The target was a response regulator from Sphaerotilaceae, possibly just one domain of the protein. Its site was mostly loops, with some strand and helix, offering both hydrophobic side chains and backbone groups for hydrogen bonding.

Target sequence: MNTTDAALPVLVVGADRATAELLREWLADSGCAVEEDPSRGSGPGRYALIVVDVPYPRQGKTEPLQRMAHEYPGTPVIALSPTFHPSVEPSGEAARALGVHAVLPKPLHRGTLVAAAHRLLQLPPPPP

The binder was a nanobody, numbered here sequentially along the chain.

Starting nanobody: EVQLVESGGGLVQAGGSLRLSCVASGITIRNRFMAWYRQPPGNERDWVATIVRRLTRYADSVKGRFTVSRDNAKNTLYLQMNSLEPEDTATYYCWDHELDIWGQGTLVTVSS

Folding the sequences together gives this model.
Amino acid sequence: MNTTDAALPVLVVGADRATAELLREWLADSGCAVEEDPSRGSGPGRYALIVVDVPYPRQGKTEPLQRMAHEYPGTPVIALSPTFHPSVEPSGEAARALGVHAVLPKPLHRGTLVAAAHRLLQLPPPPP
Amino acid sequence: EVQLVESGGGLVQAGGSLRLSCVASGITIRNRFMAWYRQPPGNERDWVATIVRRLTRYADSVKGRFTVSRDNAKNTLYLQMNSLEPEDTATYYCWDHELDIWGQGTLVTVSS
Repeated sequence: MNTTDAALPVLVVGADRATAELLREWLADSGCAVEEDPSRGSGPGRYALIVVDVPYPRQGKTEPLQRMAHEYPGTPVIALSPTFHPSVEPSGEAARALGVHAVLPKPLHRGTLVAAAHRLLQLPPPPP
Repeated sequence: EVQLVESGGGLVQAGGSLRLSCVASGITIRNRFMAWYRQPPGNERDWVATIVRRLTRYADSVKGRFTVSRDNAKNTLYLQMNSLEPEDTATYYCWDHELDIWGQGTLVTVSS
């Protein structure tokens, strides 16, 4: 990534410190700047990608996902949860059912996270 | 000093088209996270479209009708607006995310 390119602002919501640090580290090579608190205000157009850590994405326990869709219409959302099946298809029926653009199971794997982020950010595929 | 200057606004009939320009000076806009916002008369500033690197995003109200792009050689951000409707009437602003700076705006009026 060219160091003169603007960072891609990524908002992380609901993640514990360890998860947020992993996201920050793993996405840094992709030119992303992770924020856990909106420093430039909230609202549409402020972030390139949103990652939401949702412990129980069942009906009625998806309030953070609904809030992101309301505050950031048009911004892709990745939902993370330990309750997603390890083999879940990131952009499959689970993502559609939750109204998000991808779902990833926890524990996270760097390769799957970076690939999903690159796809939603329209970046080239990450090197192997 | 960094400046963003919008132009291309004017009066247009519903169904018409306009192309807005945002000329940047003091920075190179290549790959930067930039956006168009608009402020309808008497209302808050609303997001219209975003571009960062090759990524483009649009508000639902303009999707399919508006296109954001940039010409790196001219250091200019564009907003092509087609199939304009009276509710598109607003002052349109160009914005840079990193510097949090705005242009002075260009007025678009769509008559019915």

All structures and binding outcomes below came from computer prediction, and none was measured at the bench.

In the starting model, the nanobody's Phe33 (CDR1) rested on the target's Pro9 and Tyr47. Arg57 (CDR2) hydrogen bonded to the target backbone at Ala48 and Leu120, and His97 (CDR3) did so at Arg40 and Arg46. Framework residues Tyr37 and Trp47 met the target loop around Pro44. Each round mutated the current lead, initially this design, and was judged against it.

Round 1 combined Phe33 to Tyr, Arg57 to Thr and His97 to Ile, and was expected to hurt binding badly. The variant could not be placed reliably on the target. Threonine lacks arginine's reach and isoleucine has no polar side chain, so lost hydrogen bonds were a plausible cause. The starting design stayed.

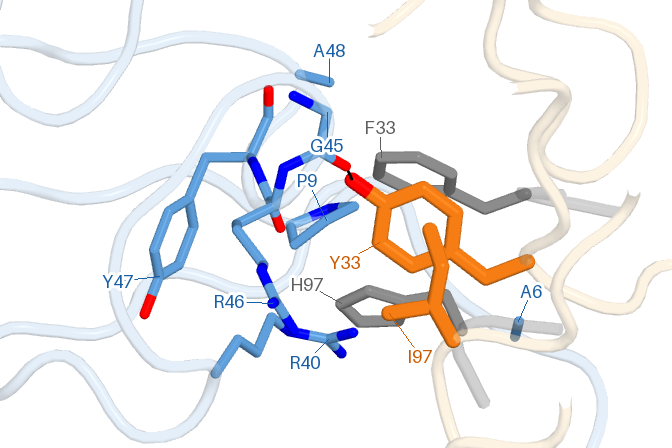
Phe33 to Tyr and His97 to Ile near target Pro9, Arg40 and Tyr47, with old side chains gray, new ones orange and target residues blue. Throughout, dashed lines are the polar contacts of just the one model drawn; the discussion ignores those that don't recur across predictions.

Round 2 tried Thr50 to Met and Leu55 to Phe in CDR2, giving what was expected to be a much weaker binder. Thr50 had grazed the target's Gly45, while Leu55 lay against its Leu121 and Gln122. Both replacements were larger and may have crowded the interface, but no dependable complex emerged to check. Neither was kept.

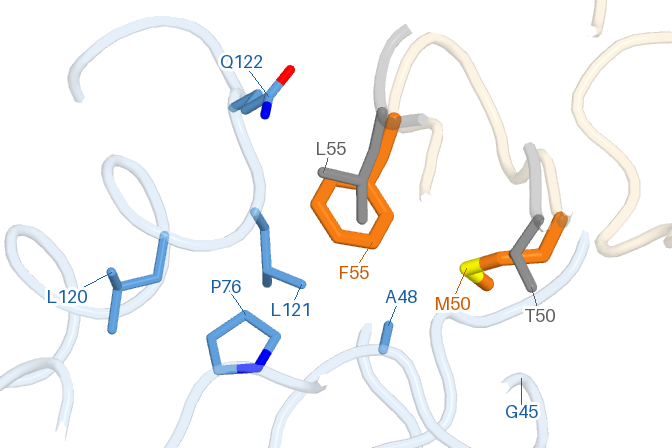
Leu55 to Phe and Thr50 to Met, with target Gly45, Leu121 and Gln122.

In round 3, Val52 to Thr, Leu55 to Lys and Arg57 to Met were expected to hurt severely, and were dropped. The binding mode became uncertain. The set added polarity beside the target's Leu8 and Leu121 and removed Arg57's hydrogen bond donors, and either change could have been costly.

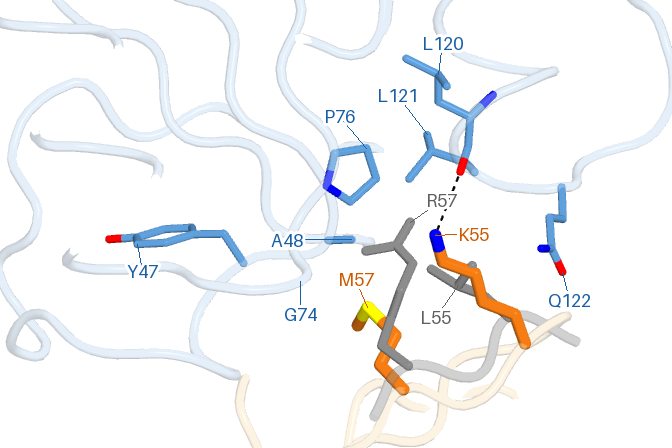
Leu55 to Lys and Arg57 to Met, with target Ala48, Pro76, Leu120 and Leu121.

Round 4 paired Val52 to Gly with Arg53 to Ser, which was expected to help. Val52 had packed against the target's Leu8, which glycine only brushed. Arg53 had touched the target's Met1 and Leu8 and bonded to its Ala6 backbone, whereas serine just grazed its Leu123.

Elsewhere, the nanobody's Tyr37, Arg54 and Arg57 gained packing on target Arg46, Pro124 and Ala48 respectively. Its Asn31 lost a hydrogen bond to target Asp5, and its Trp47 and Leu55 slipped off target Gly74 and Leu121. The local losses did not explain the improvement, though a trimmed CDR2 may have let the nanobody settle differently. This became the current lead.

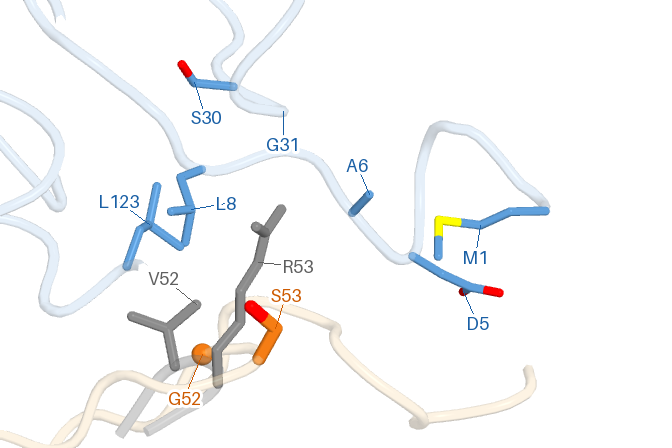
Arg53 to Ser and Val52 to Gly, with target Met1, Ala6, Leu8 and Leu123.

Round 5 brought Phe33 to Trp and Leu55 to Tyr, and the result was expected to be a far weaker binder, with no clear docking position. Phe33 had nestled among the target's Pro9, Tyr47 and Ala48, and Leu55 against its Gln122. Larger rings may not have fitted there, and the pair was discarded.

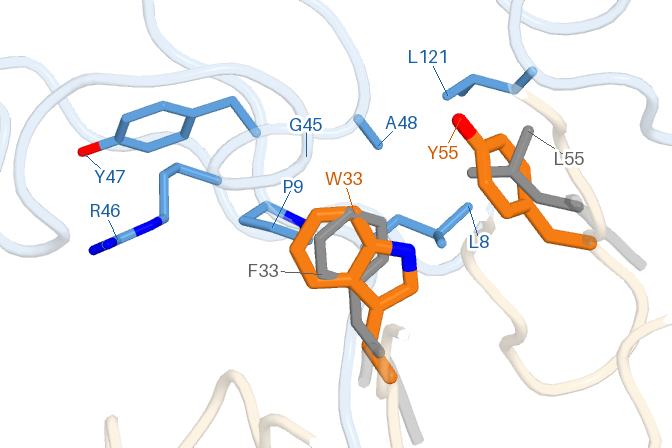
Phe33 to Trp and Leu55 to Tyr, with target Pro9, Tyr47, Ala48 and Leu121.

Round 6 made Thr28 to Arg, Arg32 to Lys and His97 to Met, a set expected to hurt greatly and not retained. The prediction gave no trustworthy interface. The two CDR1 residues had only skimmed the target's Asp5, so the likelier suspect was losing His97's ring, which packed on target Pro9 and Arg40 and could hydrogen bond.

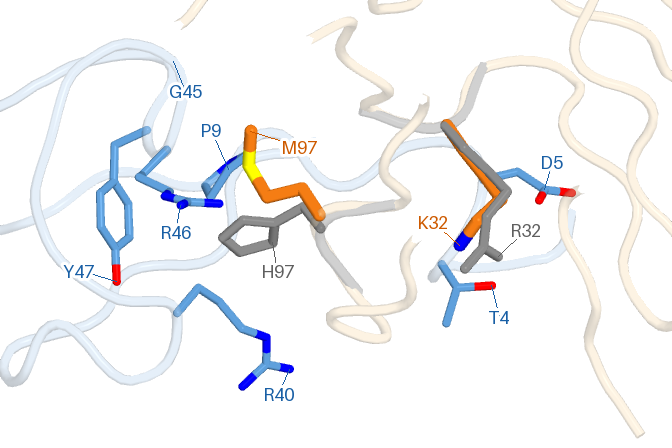
His97 to Met and Arg32 to Lys, overlaid on the earlier pose, with target Asp5, Pro9, Arg40 and Arg46.

With Asn31 to Asp, Phe33 to Tyr and Leu55 to Gly, round 7 was expected to yield a much weaker binder. Its placement was unresolved. Glycine removed the side chain that had met the target's Gln122, tyrosine added a hydroxyl to the ring on its Pro9, and aspartate brought negative charge near its Asp5. Any could have mattered, and the current lead stood.

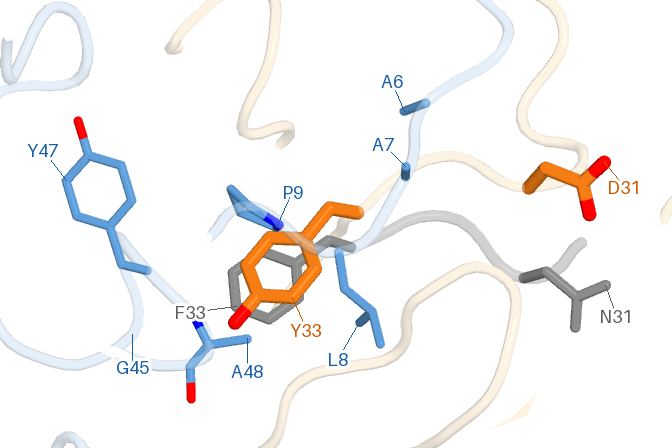
Phe33 to Tyr and Asn31 to Asp, with target Ala6, Pro9 and Tyr47.

Round 8 introduced Arg54 to Thr and His97 to Tyr, and this variant was expected to be a stronger binder. Arg54 had leaned on the target's Pro124. Threonine instead hydrogen bonded to the target's Leu121 backbone and packed on its Gln122 and Leu123, while the nanobody's Leu55 shifted from Gln122 back to Leu121.

Tyr97 kept histidine's packing on target Pro9 and Arg40, along with the main-chain bond to Arg40. It traded the bond to the target's Arg46 backbone for one to Glu35, a carboxylate well suited to a phenolic hydroxyl. Both mutations looked useful, though their shares could not be separated, and both entered the current lead.

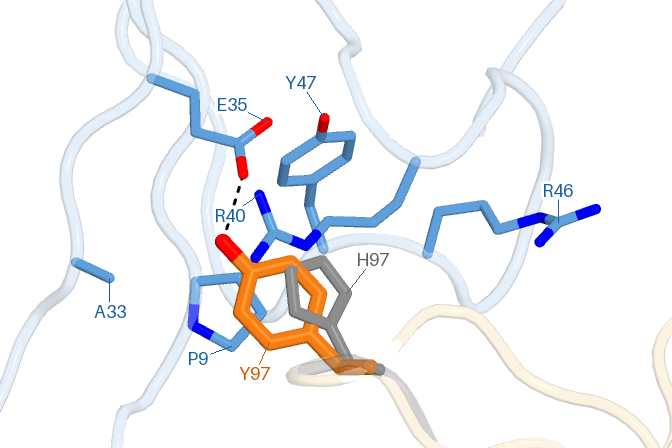
His97 to Tyr, with target Pro9, Glu35, Arg40 and Arg46.

Round 9 tested Thr50 to Ser, Thr54 to Phe and Tyr97 to Val, which were expected to hurt heavily. No convincing complex formed. Phenylalanine and valine lack the hydroxyls that had probably bonded to the target's Leu121 backbone and Glu35, and valine offered less surface to its Pro9. None was adopted.

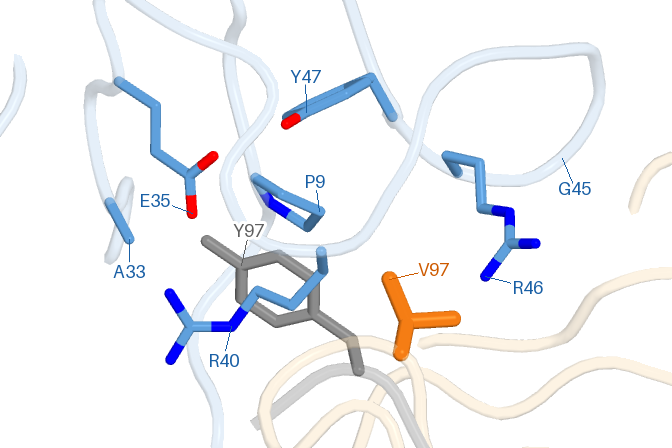
Tyr97 to Val, overlaid on the earlier pose, with target Pro9, Glu35 and Arg40.

Phe33 to Leu and Thr50 to Asp followed in round 10, and a far weaker binder was expected. With the docking uncertain, the causes could only be inferred. Leucine lacked the flat face that had met the target's Pro9 and Tyr47, and aspartate risked burying a charge beside its Gly45. The pair was set aside.

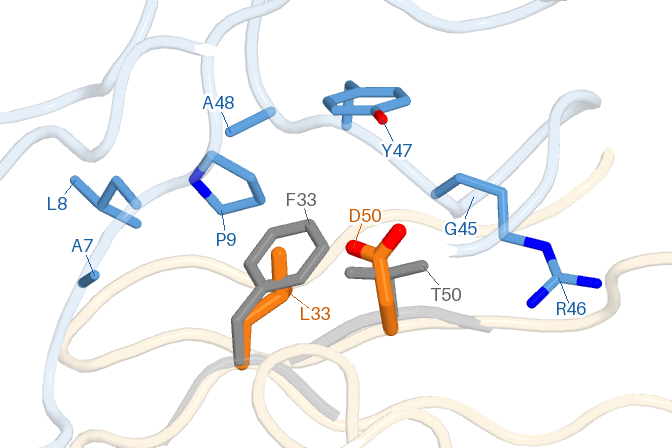
Phe33 to Leu and Thr50 to Asp, overlaid on the earlier pose, with target Pro9, Gly45 and Tyr47.

Round 11, Phe33 to Gly with Glu98 to Ser, was expected to hurt sharply and left the current lead unchanged. The model found no firm arrangement. Glu98 had bonded to the target's Arg40 through its main chain, which serine could also do, so deleting the ring against target Pro9, Tyr47 and Ala48 seemed the larger loss.

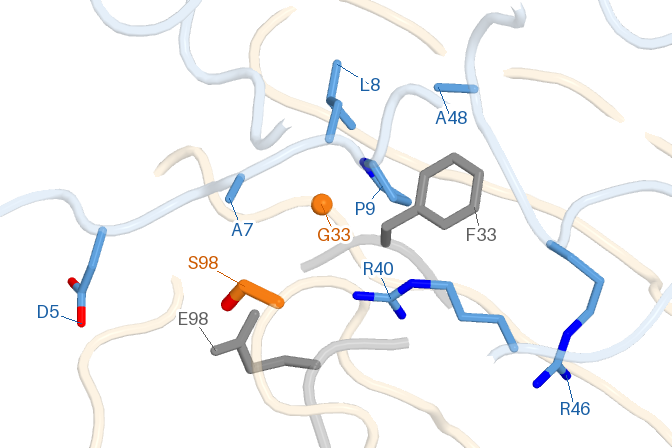
Phe33 to Gly and Glu98 to Ser, with target Pro9, Arg40 and Ala48.

In round 12, Phe33 to His and Arg57 to Lys gave a variant expected to be a much weaker binder, without a credible pose. Histidine is a more polar ring to lay on the target's Pro9. Lysine keeps the charge but lacks the broad guanidinium that probably bridged the target's Ala48 and Leu120 backbones. Both were discarded.

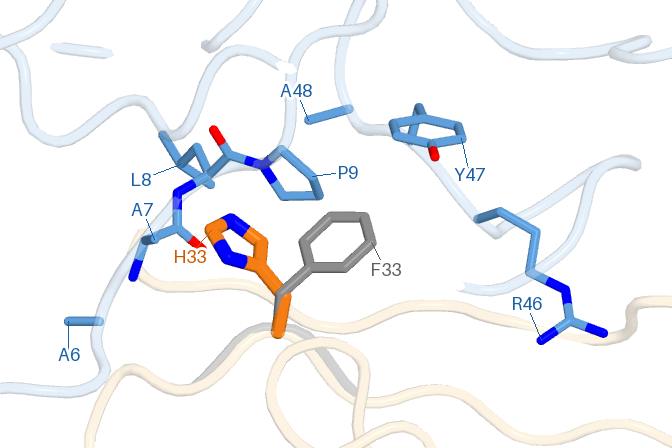
Phe33 to His, overlaid on the earlier pose, with target Pro9, Tyr47 and Ala48.

Round 13 combined Asn31 to Gln, Ser53 to Arg and Leu55 to Ile, and was expected to help. Asn31 had scarcely reached the target's Ala6, but the longer glutamine bonded to its backbone. Where Ser53 had grazed target Leu8, arginine packed on Asp5 and Leu8 and bonded to the backbone of Ala6, Ser30 and Gly31. Ile55 extended leucine's contact with target Leu121 to Ala48 and Gln122, and the nanobody's Thr50 gained a bond to the target's Gly45 backbone.

Arginine had thus returned to position 53 with partners it lacked at the start, perhaps because Gly52 and Thr54 had reshaped its loop. No single mutation could take the credit, and all three joined the current lead.

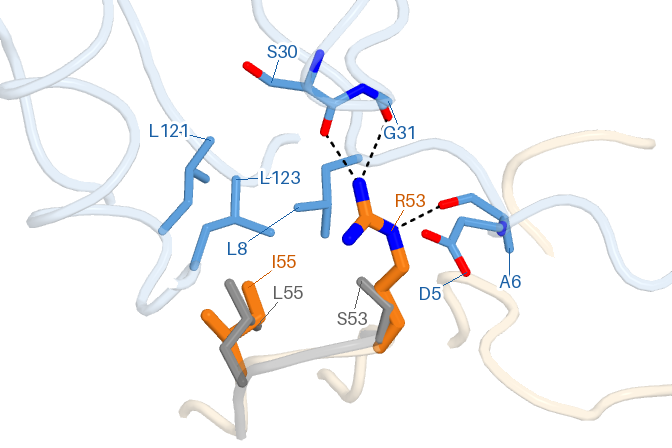
Ser53 to Arg and Leu55 to Ile, with target Ala6, Leu8, Ser30, Gly31 and Leu121.

Round 14 applied Phe33 to Val, Thr54 to Trp and Arg57 to Ile, which were expected to hurt badly and were not kept. The interface could not be modelled with confidence. Valine likely covered too little of the target's Pro9, while the other replacements probably forfeited bonds to its backbone at Ala48, Leu120 and Leu121.

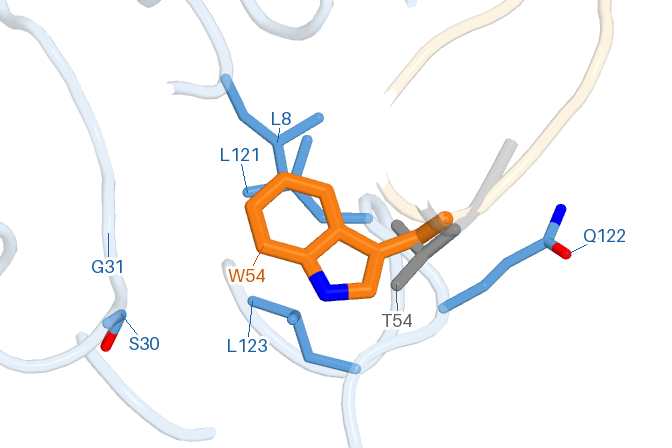
Thr54 to Trp, overlaid on the earlier pose, with target Leu121, Gln122 and Leu123.

Round 15 changed Thr50 to Tyr and Tyr97 to Lys, and the design was expected to be a far weaker binder. It had no reliable placement and was dropped. Tyrosine may have been too large where threonine bonded to the target's Gly45. Lysine might have paired with target Glu35, but would have lost the ring packing and set a positive charge beside target Arg40.

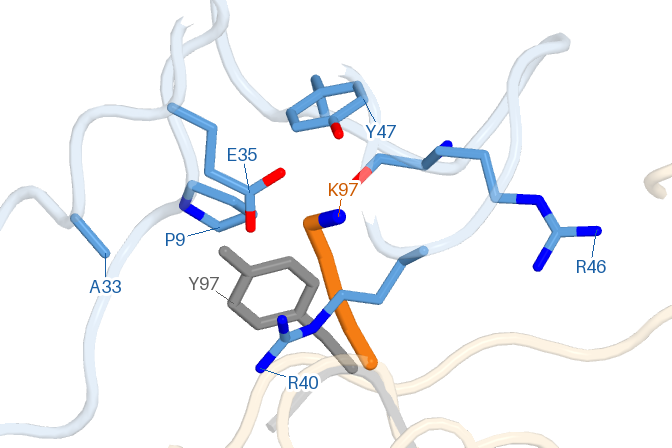
Tyr97 to Lys, overlaid on the earlier pose, with target Pro9, Glu35 and Arg40.

Round 16 paired Arg32 to Lys with Asp100 to Ser, and was expected to hurt greatly, leaving the docking unsettled and the current lead in place. Arg32 had only brushed the target's Ala6, and CDR3's Asp100 had rested on its Arg40. Lost charge attraction was possible, but such modest contacts did not account well for so large a drop.

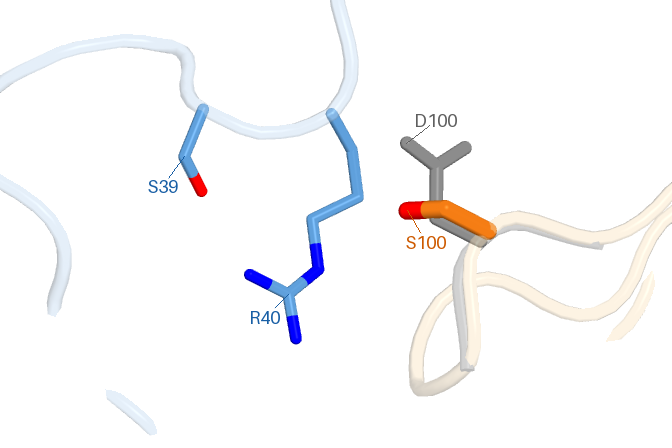
Asp100 to Ser, overlaid on the earlier pose, with target Ser39 and Arg40.

The best design overall came from round 13. It differed from the start by Asn31 to Gln, Val52 to Gly, Arg54 to Thr, Leu55 to Ile and His97 to Tyr. Its interface was confidently modelled, and it was expected to be a far stronger binder than the starting nanobody.

Final nanobody: EVQLVESGGGLVQAGGSLRLSCVASGITIRQRFMAWYRQPPGNERDWVATIGRTITRYADSVKGRFTVSRDNAKNTLYLQMNSLEPEDTATYYCWDYELDIWGQGTLVTVSS

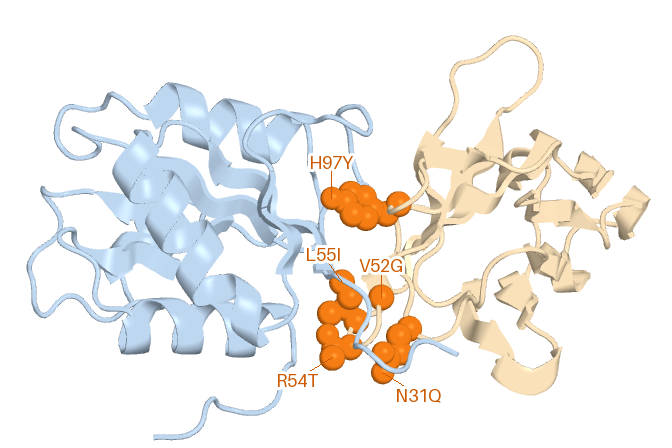
The whole final complex, with the target pale blue, the nanobody pale orange and side chains that differ from the start as orange spheres.

For this target, the predictions favored close packing surrounded by hydrogen bonds to exposed backbone. On the nanobody, that meant phenylalanine at 33 against target Pro9 and Tyr47, and tyrosine at 97 reaching target Glu35 and Arg40. CDR2 did best with threonines at 50 and 54 and arginines at 53 and 57 as backbone partners, glycine at 52, and a branched aliphatic residue at 55 against target Leu121. Gln31 met the target's Ala6, while Tyr37, Trp47, Trp95, Glu98, Asp100 and Trp102 held the target stretch from Arg40 to Arg46.

The predictions argued against replacing Phe33, Thr50 or Arg57, putting aromatic bulk at 54 or 55, using lysine or glycine at 55, or giving up the ring at 97. Because mutations always came in groups, these were recurring patterns, and no substitution was judged on its own.